Biochemist: Which surface does this nanobody cover on its target, the thiol:disulfide interchange protein DsbD N-terminal domain-containing protein from a Gammaproteobacteria bacterium?

The target sequence is: MFSNNVLASNQIVLGNEILDPKDAFKMTVTKIEDSLFLNWKIEKTYYLYQNSIKVINKDQSIAFDLIGDPIVHKDEFLGETVIFRNNLALKVSDQTEQNLKNYEVIFQGCAEKRFCYTPIKVKLSAL

The starting nanobody is: EVQLQASGGGLVQAGGSLRLSCAASGSLFIFIPVAWYRQSPGKERELVAKSFGGATNYADSVKGRFTISNDAAKNTVDLQMNSLKPEDTAVYYCNAREYYVVDGRWGTEDVWGQGTQVTVSS

A model of the two together, with the target as the first chain:
């Protein structure tokens, strides 16, 4: 069993566990009139790469605006790049389709000084 | 829709090695987390290894012996199993996690492949 005091040795630190991207980058989706908004609440010590974000509908890239506080950051993975911490919003204007079943969003983030996830694809509507 | 096929199981002597492969159709594994689970007769399925692309977790019982890796050319996620022990005997399953938005918030669905038998003899 636990013949040694594992916690006393600091060999198992729960704060070093790898979060599922769903928990590190909590995303919500809201439609207001003809605009689609995606909002991320980004876990403390995690961040999202600005240039990783893509919105796709029926295999076509969709234009969007990012709303947040971009930060120039240097990490061991991409060197100097632009990131978002804490919160990020994304707006797609002129979204007139009645449902989102063909929309996908791709984004990539990292745990500060630990690792980066590969890009994550999220389908914006469960079919 | 992701569909999974696990393969590579077999009979091996203790101390030996096997490489399991989880093949996907539909989506590239670089967009979805993949995990390997195993189940011995009469026991519940247990996590062996989990990958979030560039980050991996292993069950304590397999750390240092098993390695999960992504093969983009074959669109597979592989589990290299070294220094096998009789306790590693089980049916091994791969699992992929897909991400969707439900009621304005994102959630997950787990997809399971068919299992592949690993038997480690003394």
């Amino acid at each position: 069993m636990f013949s040694n005091n594992v916690l006393a040795s600091n060999q198992i630190v729960l704060g070093n566990e790898i979060l599922d991207p769903k928990d590190a980058f909590k995303m919500t989706v809201t439609k207001i009139e003809d605009s689609l908004f995606l909002n991320w609440k980004i876990e403390k010590t995690y961040y999202l790469y600005q240039n990783s974000i893509k919105v796709i509908n029926k295999d076509q890239s969709i234009a969007f605006d990012l709303i947040g506080d971009p930060i120039v950051h240097k990490d061991e993975f991409l060197g100097e790049t632009v990131i978002f911490r804490n919160n990020l919003a994304l707006k797609v204007s002129d979204q007139t389709e009645q449902n989102l079943k063909n929309y996908e969003v791709i984004f990539q983030g990292c745990a500060e000084k630990r690792f980066c996830y590969t890009p994550i694809k999220v389908k914006l509507s469960a079919l | 829709e992701v569909q999974l096929q696990a393969s590579g199981g077999g009979l091996v002597q203790a101390g030996g090695s096997l490489r399991l492969s989880c093949a996907a159709s539909g989506s590239l594994f670089i967009f979805i987390p993949v995990a390997w689970y195993r189940q011995s007769p009469g026991k519940e399925r247990e996590l062996v290894a989990k990958s979030f692309g560039g980050a991996t977790n292993y069950a304590d019982s397999v750390k240092g012996r098993f390695t999960i890796s992504n093969d983009a050319a074959k669109n597979t996620v592989d589990l290299q199993m070294n220094s096998l022990k009789p306790e590693d005997t089980a049916v091994y399953y791969c699992n992929a996690r897909e991400y969707y938005v439900v009621d304005g918030r994102w959630g997950t669905e787990d997809v399971w492949g068919q299992g592949t038998q690993v038997t480690v003899s003394s």

Structural biologist: It covers strands near the target's C-terminus, a neighbouring strand, and adjoining loops and helical turns, a hydrophobic surface dotted with charges. All structures and binding outcomes here are computed, not measured in a lab. Numbering runs sequentially along each chain, without an antibody scheme.

Biochemist: Take the nanobody variant A55P+Y100R+G107L. Its A55 rests on target I18 and F115, Y100 lies against target K123 and A126, and G107 grazes target K22. What is the predicted binding consequence, in brief?

Structural biologist: A large predicted decline, so the starting design remains the parent, the one we build on. No reliable pose emerges, leaving no contacts to explain the loss.

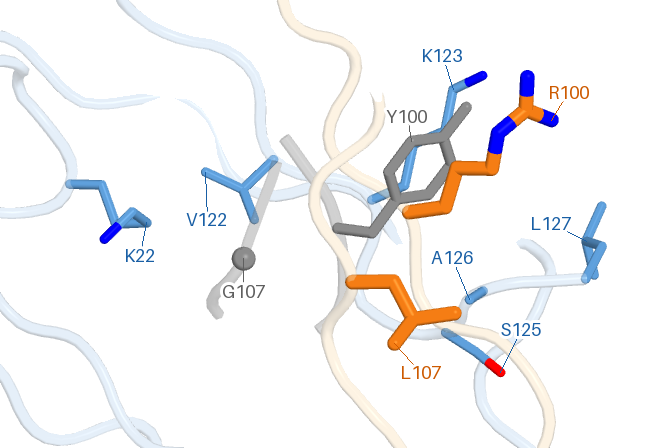
Y100R and G107L overlaid on the parent's pose near target K22, K123 and A126, with old side chains gray, new ones orange and target residues blue. Here and below, any dashes link polar atoms that lie close in one sampled model; the discussion ignores those that don't recur across predictions.

Biochemist: Binder F52 touches target I18, D20, P21 and Y117, while G104 shares a backbone hydrogen bond with target V29. Would F52W+G104F be expected to lose grip?

Structural biologist: Yes, its predicted grip loosens greatly, and its placement is uncertain. Both substitutions add bulk, so crowding is plausible, but either could be responsible.

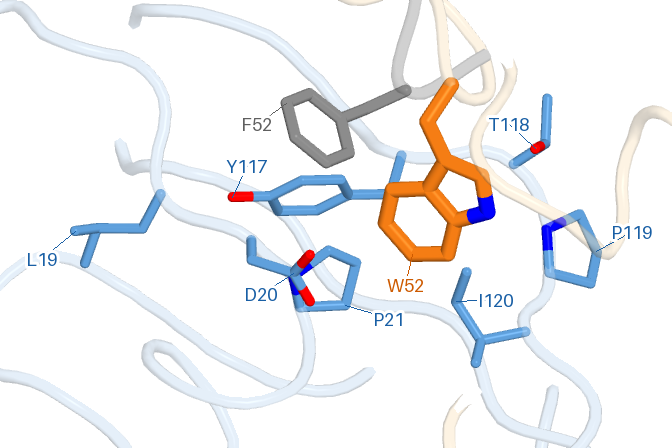
F52W overlaid on the parent's pose beside target D20, P21 and Y117.

Biochemist: Is G53S+V101I+G104D predicted to bind more tightly? Besides binder G104, it changes G53, which brushes target T118, and V101, which touches target V29 and L124 and bonds to the backbone at K123 and A126.

Structural biologist: No, predicted binding is far weaker, again without a dependable pose. Binder G104 may allow a turn that other residues resist, though its effect isn't isolated.

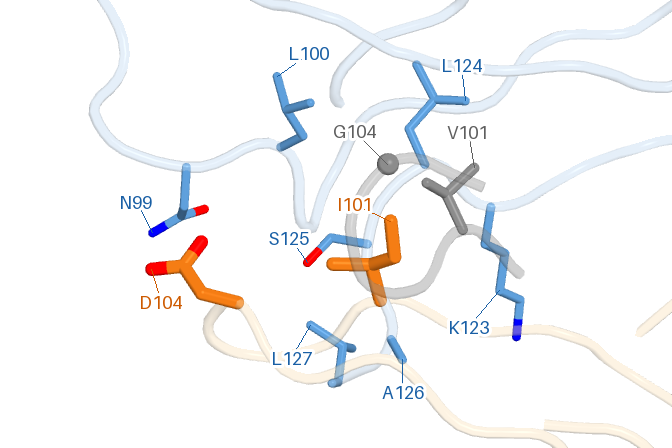
V101I and G104D overlaid on the parent's pose near target K123, L124 and A126.

Biochemist: Does F29Y+F52Y+W106L hold the target more firmly, as modelled? Binder F29 has no lasting contact, and F52 sits by target P21. Binder W106 spans target P21, K22, M27, F107, I120 and V122 and bonds to the F25 backbone.

Structural biologist: Yes, more firmly in the prediction, and this becomes the parent. Y52 keeps the old contacts and adds a backbone hydrogen bond with target T118. L106 fits against target K22, M27 and V122, pairing backbones with M27, and binder F31 gains target I120. The smaller leucine may let CDR3 settle closer, but the substitutions share the credit.

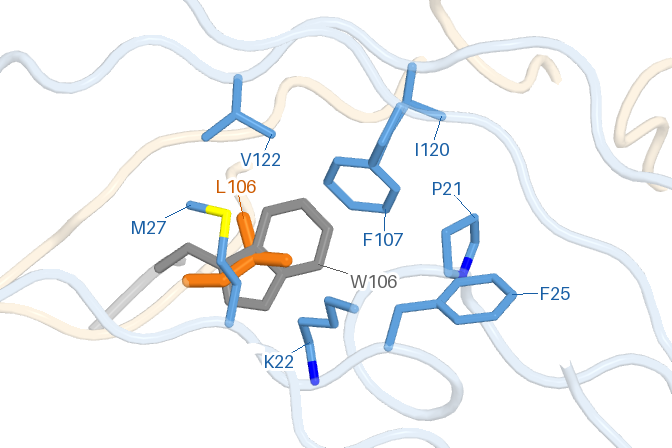
W106L among target K22, F25, M27, F107 and V122.

Biochemist: Binder I32 has no stable partner, and G54 shares a backbone hydrogen bond with target C116. Is I32N+G54T an upgrade?

Structural biologist: Yes, a predicted upgrade, and both carry forward. N32 skims target T118 through K121. T54 keeps the backbone bond, adds another hydrogen bond to the C116 backbone and reaches target F77. Threonine offers both a hydroxyl and a methyl group, which may suit this mixed site.

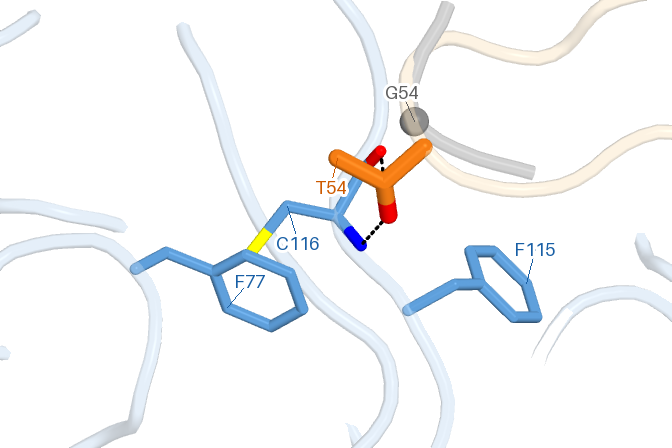
G54T beside target F77, F115 and C116.

Biochemist: In this parent, N57 makes no consistent contact and Y100 leans on target K123. How would you sum up N57I+Y100L?

Structural biologist: A predicted improvement, giving the next parent. I57 nestles against target G15 and I18, while L100 only brushes target V122 and K123. Covering that nonpolar patch with isoleucine is a likely contributor, although the leucine may also matter.

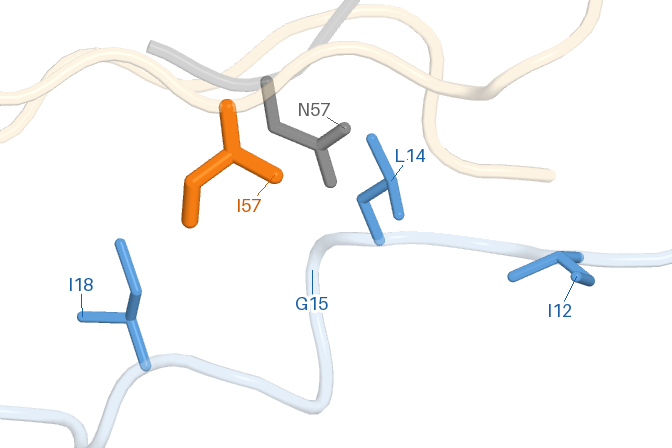
N57I near target L14, G15 and I18.

Biochemist: Binder F31 covers target I106, P119, I120 and K121, and Y52 now meets target I18, P21 and Y117. Would F31V+Y52V loosen the predicted grip?

Structural biologist: No, the modelled grip stays about the same, and the parent is kept. The nanobody shifts, with V31 disengaged and V52 against target I18, F115 and Y117. Neither ring seems indispensable, perhaps because the new pose compensates.

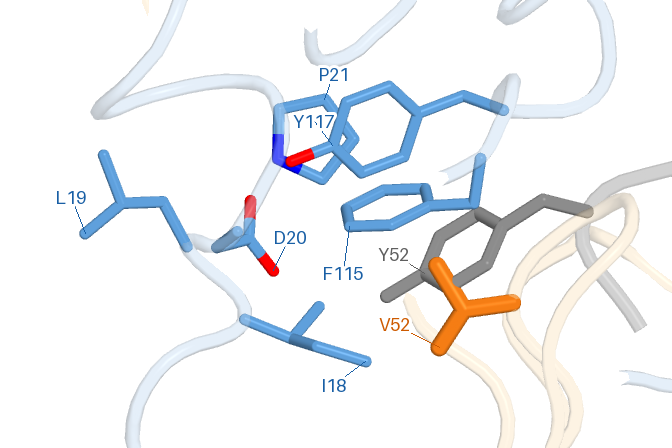
Y52V among target I18, P21, F115 and Y117.

Biochemist: Is F31R+Y99F+V101F expected to bind more tightly? Binder F31 lies by target K121, and V101 by target V29 and L124. Binder Y99 hydrogen-bonds to target D20, touches P21, I120 and V122, and pairs backbones with K123.

Structural biologist: No, computed binding is far weaker, and the pose moves. R31 puts a positive charge beside target K121, F99 lacks the hydroxyl that bonded to target D20, and F101 spreads onto target M27, T28 and V122. Repulsion, the missing bond and extra bulk could each contribute.

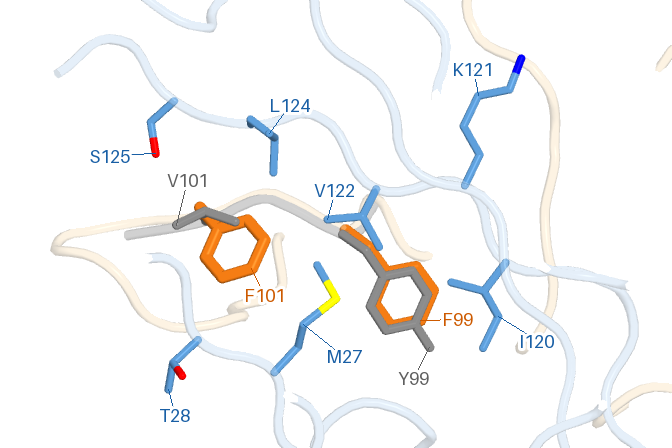
Y99F and V101F near target M27, T28, I120, V122 and L124.

Biochemist: Binder T54 bonds to the backbone of target C116, and G104 to that of target V29. I'm curious whether T54I+G104R is computed to hold more firmly.

Structural biologist: No, less firmly, by prediction. I54 touches target F77 but loses the C116 bond, while R104 keeps its backbone bond. The cost may lie in losing threonine's hydroxyl, glycine's flexibility, or both.

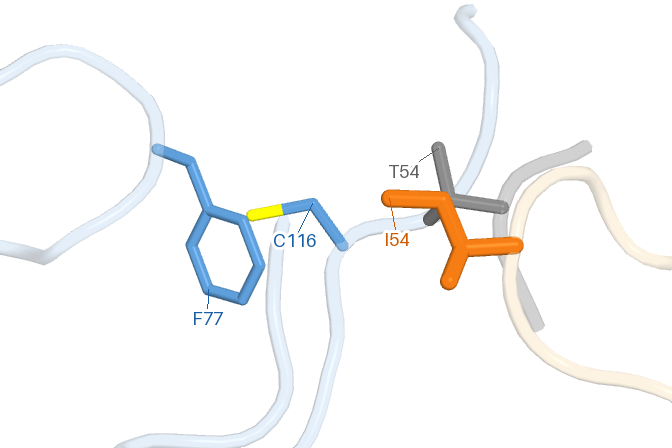
T54I beside target F77 and C116.

Biochemist: Binder Y29 has no regular contact, and T108 rests against target K22. Is Y29I+T108A an upgrade?

Structural biologist: No, it's a predicted sideways move, so the parent stands. A108 still meets K22, though binder Y52 loses target P21. This threonine's hydroxyl seems to add little.

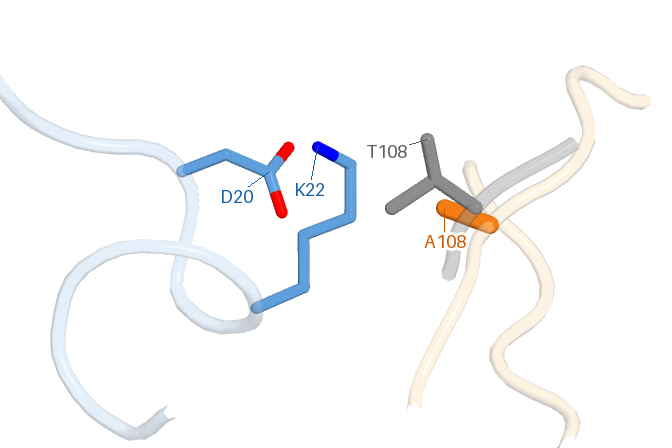
T108A near target D20 and K22.

Biochemist: What is the short verdict on F31L+L100W? Binder F31 occupies the patch around target P119, and L100 lightly touches target V122 and K123.

Structural biologist: A predicted decline. L31 loses that patch, while W100 lies against K123. Losing the phenyl ring may hurt, but the valine variant tolerated that in a shifted pose, so the bulky tryptophan could also be responsible.

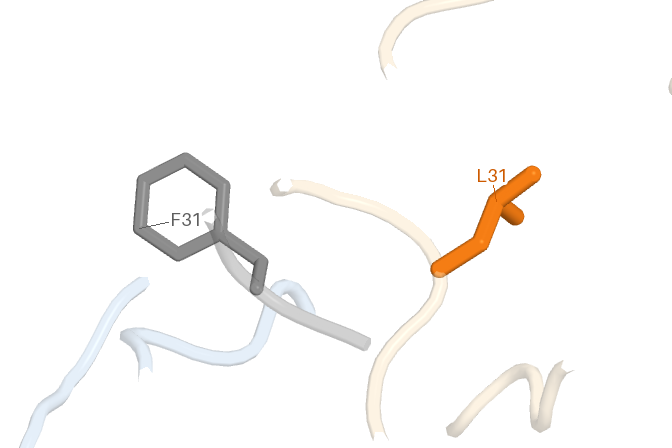
F31L, with the parent overlaid on the variant's pose and no target residue near enough to draw.

Biochemist: Binder I57 contacts target G15 and I18, Y58 grazes target L14, and R97 forms a salt bridge with target D20. Would I57L+Y58L+R97Y lose grip in the prediction?

Structural biologist: Yes, its grip is expected to loosen. L57 retains only G15, L58 has no lasting contact, and Y97 touches D20 without pairing charges. The lost salt bridge and poorer coverage of I18 are both plausible causes.

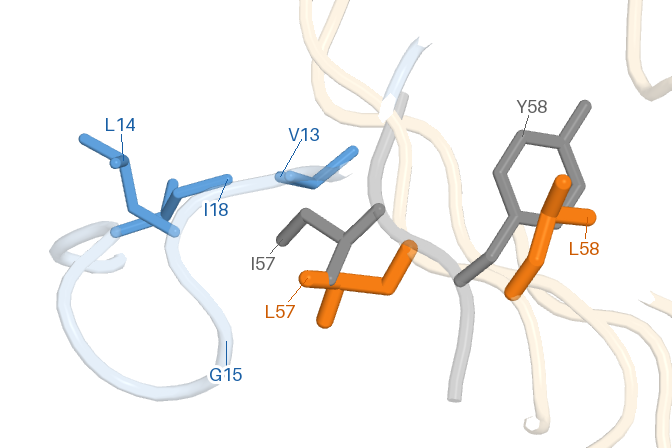
I57L and Y58L near target L14, G15 and I18.

Biochemist: Is Y52F+I57S+L100Y predicted to bind more tightly than the parent? Binder Y52 and I57 both touch target I18, and L100 skims target K123.

Structural biologist: No, modelled binding is weaker, with an altered pose. F52 keeps the tyrosine's partners and Y100 makes only glancing contact, but S57 lets go of target G15 and I18. That again suggests this patch suits isoleucine, with serine too small and polar to cover it.

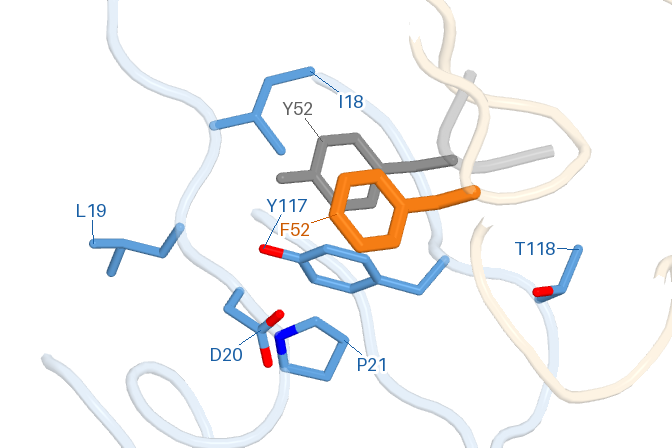
Y52F among target I18, P21 and Y117.

Biochemist: Would F31L+Y99E be expected to leave the target more firmly held? Both original rings touch target I120, and Y99 also bonds to target D20.

Structural biologist: No, far less firmly in the prediction. The nanobody repositions, with L31 just brushing target T118 and E99 retaining only target I120. New hydrogen bonds from binder N32 to target T118 and binder Y52 to target D20 don't make up the loss. Glutamate probably fits poorly in a hydrophobic site beside an aspartate.

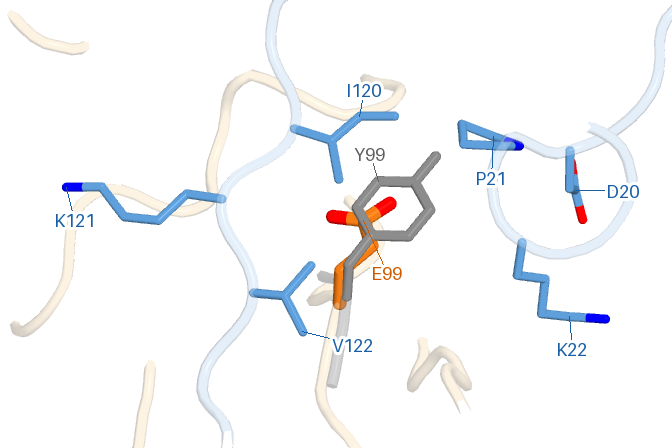
Y99E near target D20, P21, I120 and V122.

Biochemist: Is F31Y+L106K+G107A an upgrade? Binder F31 covers the target's P119 patch, L106 sits against target K22, M27 and V122, and G107 grazes that same lysine.

Structural biologist: No, it's a large predicted downgrade. Y31 keeps most of its patch, A107 loses contact, and binder L100 settles onto target K123. K106 gives up leucine's contacts and backbone bond and sits near positively charged target K26. Trading a nonpolar fit for repulsion is the likeliest explanation.

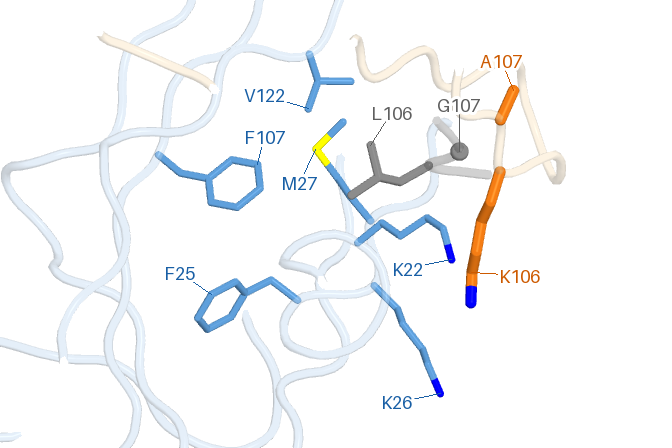
L106K and G107A near target K22, K26, M27 and V122.

Biochemist: And Y99G+G107L or two? Binder Y99 links target D20 with P21, I120 and V122, while G107 only skirts target K22.

Structural biologist: A steep predicted decline. G99 keeps just its backbone bond with target K123, and L107 still only grazes K22. As the pose changes, binder F31 loses target I106, P119 and K121, while binder N32 gains target Y117 and T118. Removing the tyrosine probably removes an anchor, though replacing glycine 107 may also strain the loop.

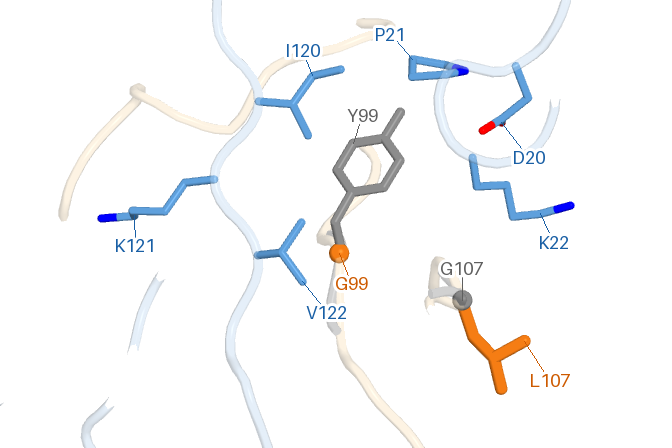
Y99G and G107L near target D20, K22, I120 and V122.

Biochemist: Which design comes out best overall?

Structural biologist: The one carrying F29Y+I32N+F52Y+G54T+N57I+Y100L+W106L. It is predicted to bind far better than the start, with a confidently modelled interface.

Its sequence is: EVQLQASGGGLVQAGGSLRLSCAASGSLYIFNPVAWYRQSPGKERELVAKSYGTATIYADSVKGRFTISNDAAKNTVDLQMNSLKPEDTAVYYCNAREYLVVDGRLGTEDVWGQGTQVTVSS

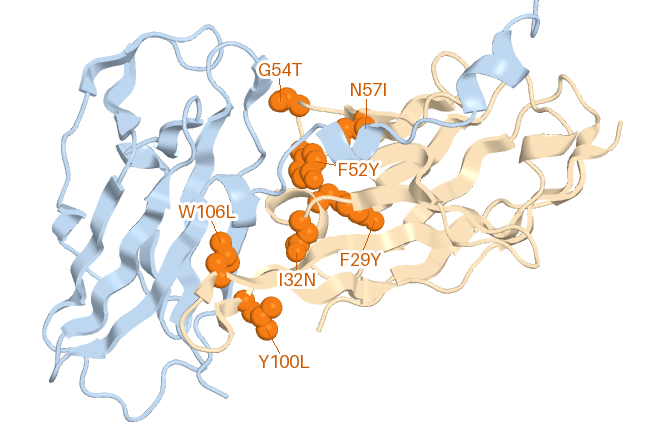
The final complex, with the target pale blue, the binder pale orange and side chains that differ from the start as orange spheres.

Biochemist: So what does this target want from a binder?

Structural biologist: The predictions favor a CDR3 that bonds to the target's backbone at M27, V29 and K123 while covering the nonpolar surface nearby. On the binder, that means tyrosine at 99, reaching target D20, and modest hydrophobic residues, valine at 101 and leucine at 106. Binder R97 and E98 supply opposite charges for target D20 and K123. In CDR2, the predictions favor threonine at 54 for the target's C116 backbone and isoleucine at 57 for its G15 and I18. Binder F31 and Y52 cover further hydrophobic patches, though paired valines are tolerated.

Because the substitutions come in groups, individual preferences remain inferences. Still, the predictions argue against positive charge at binder positions 31 and 106 near the target's lysines, against replacing Y99 or R97, and against adding side chains at glycines 104 and 107.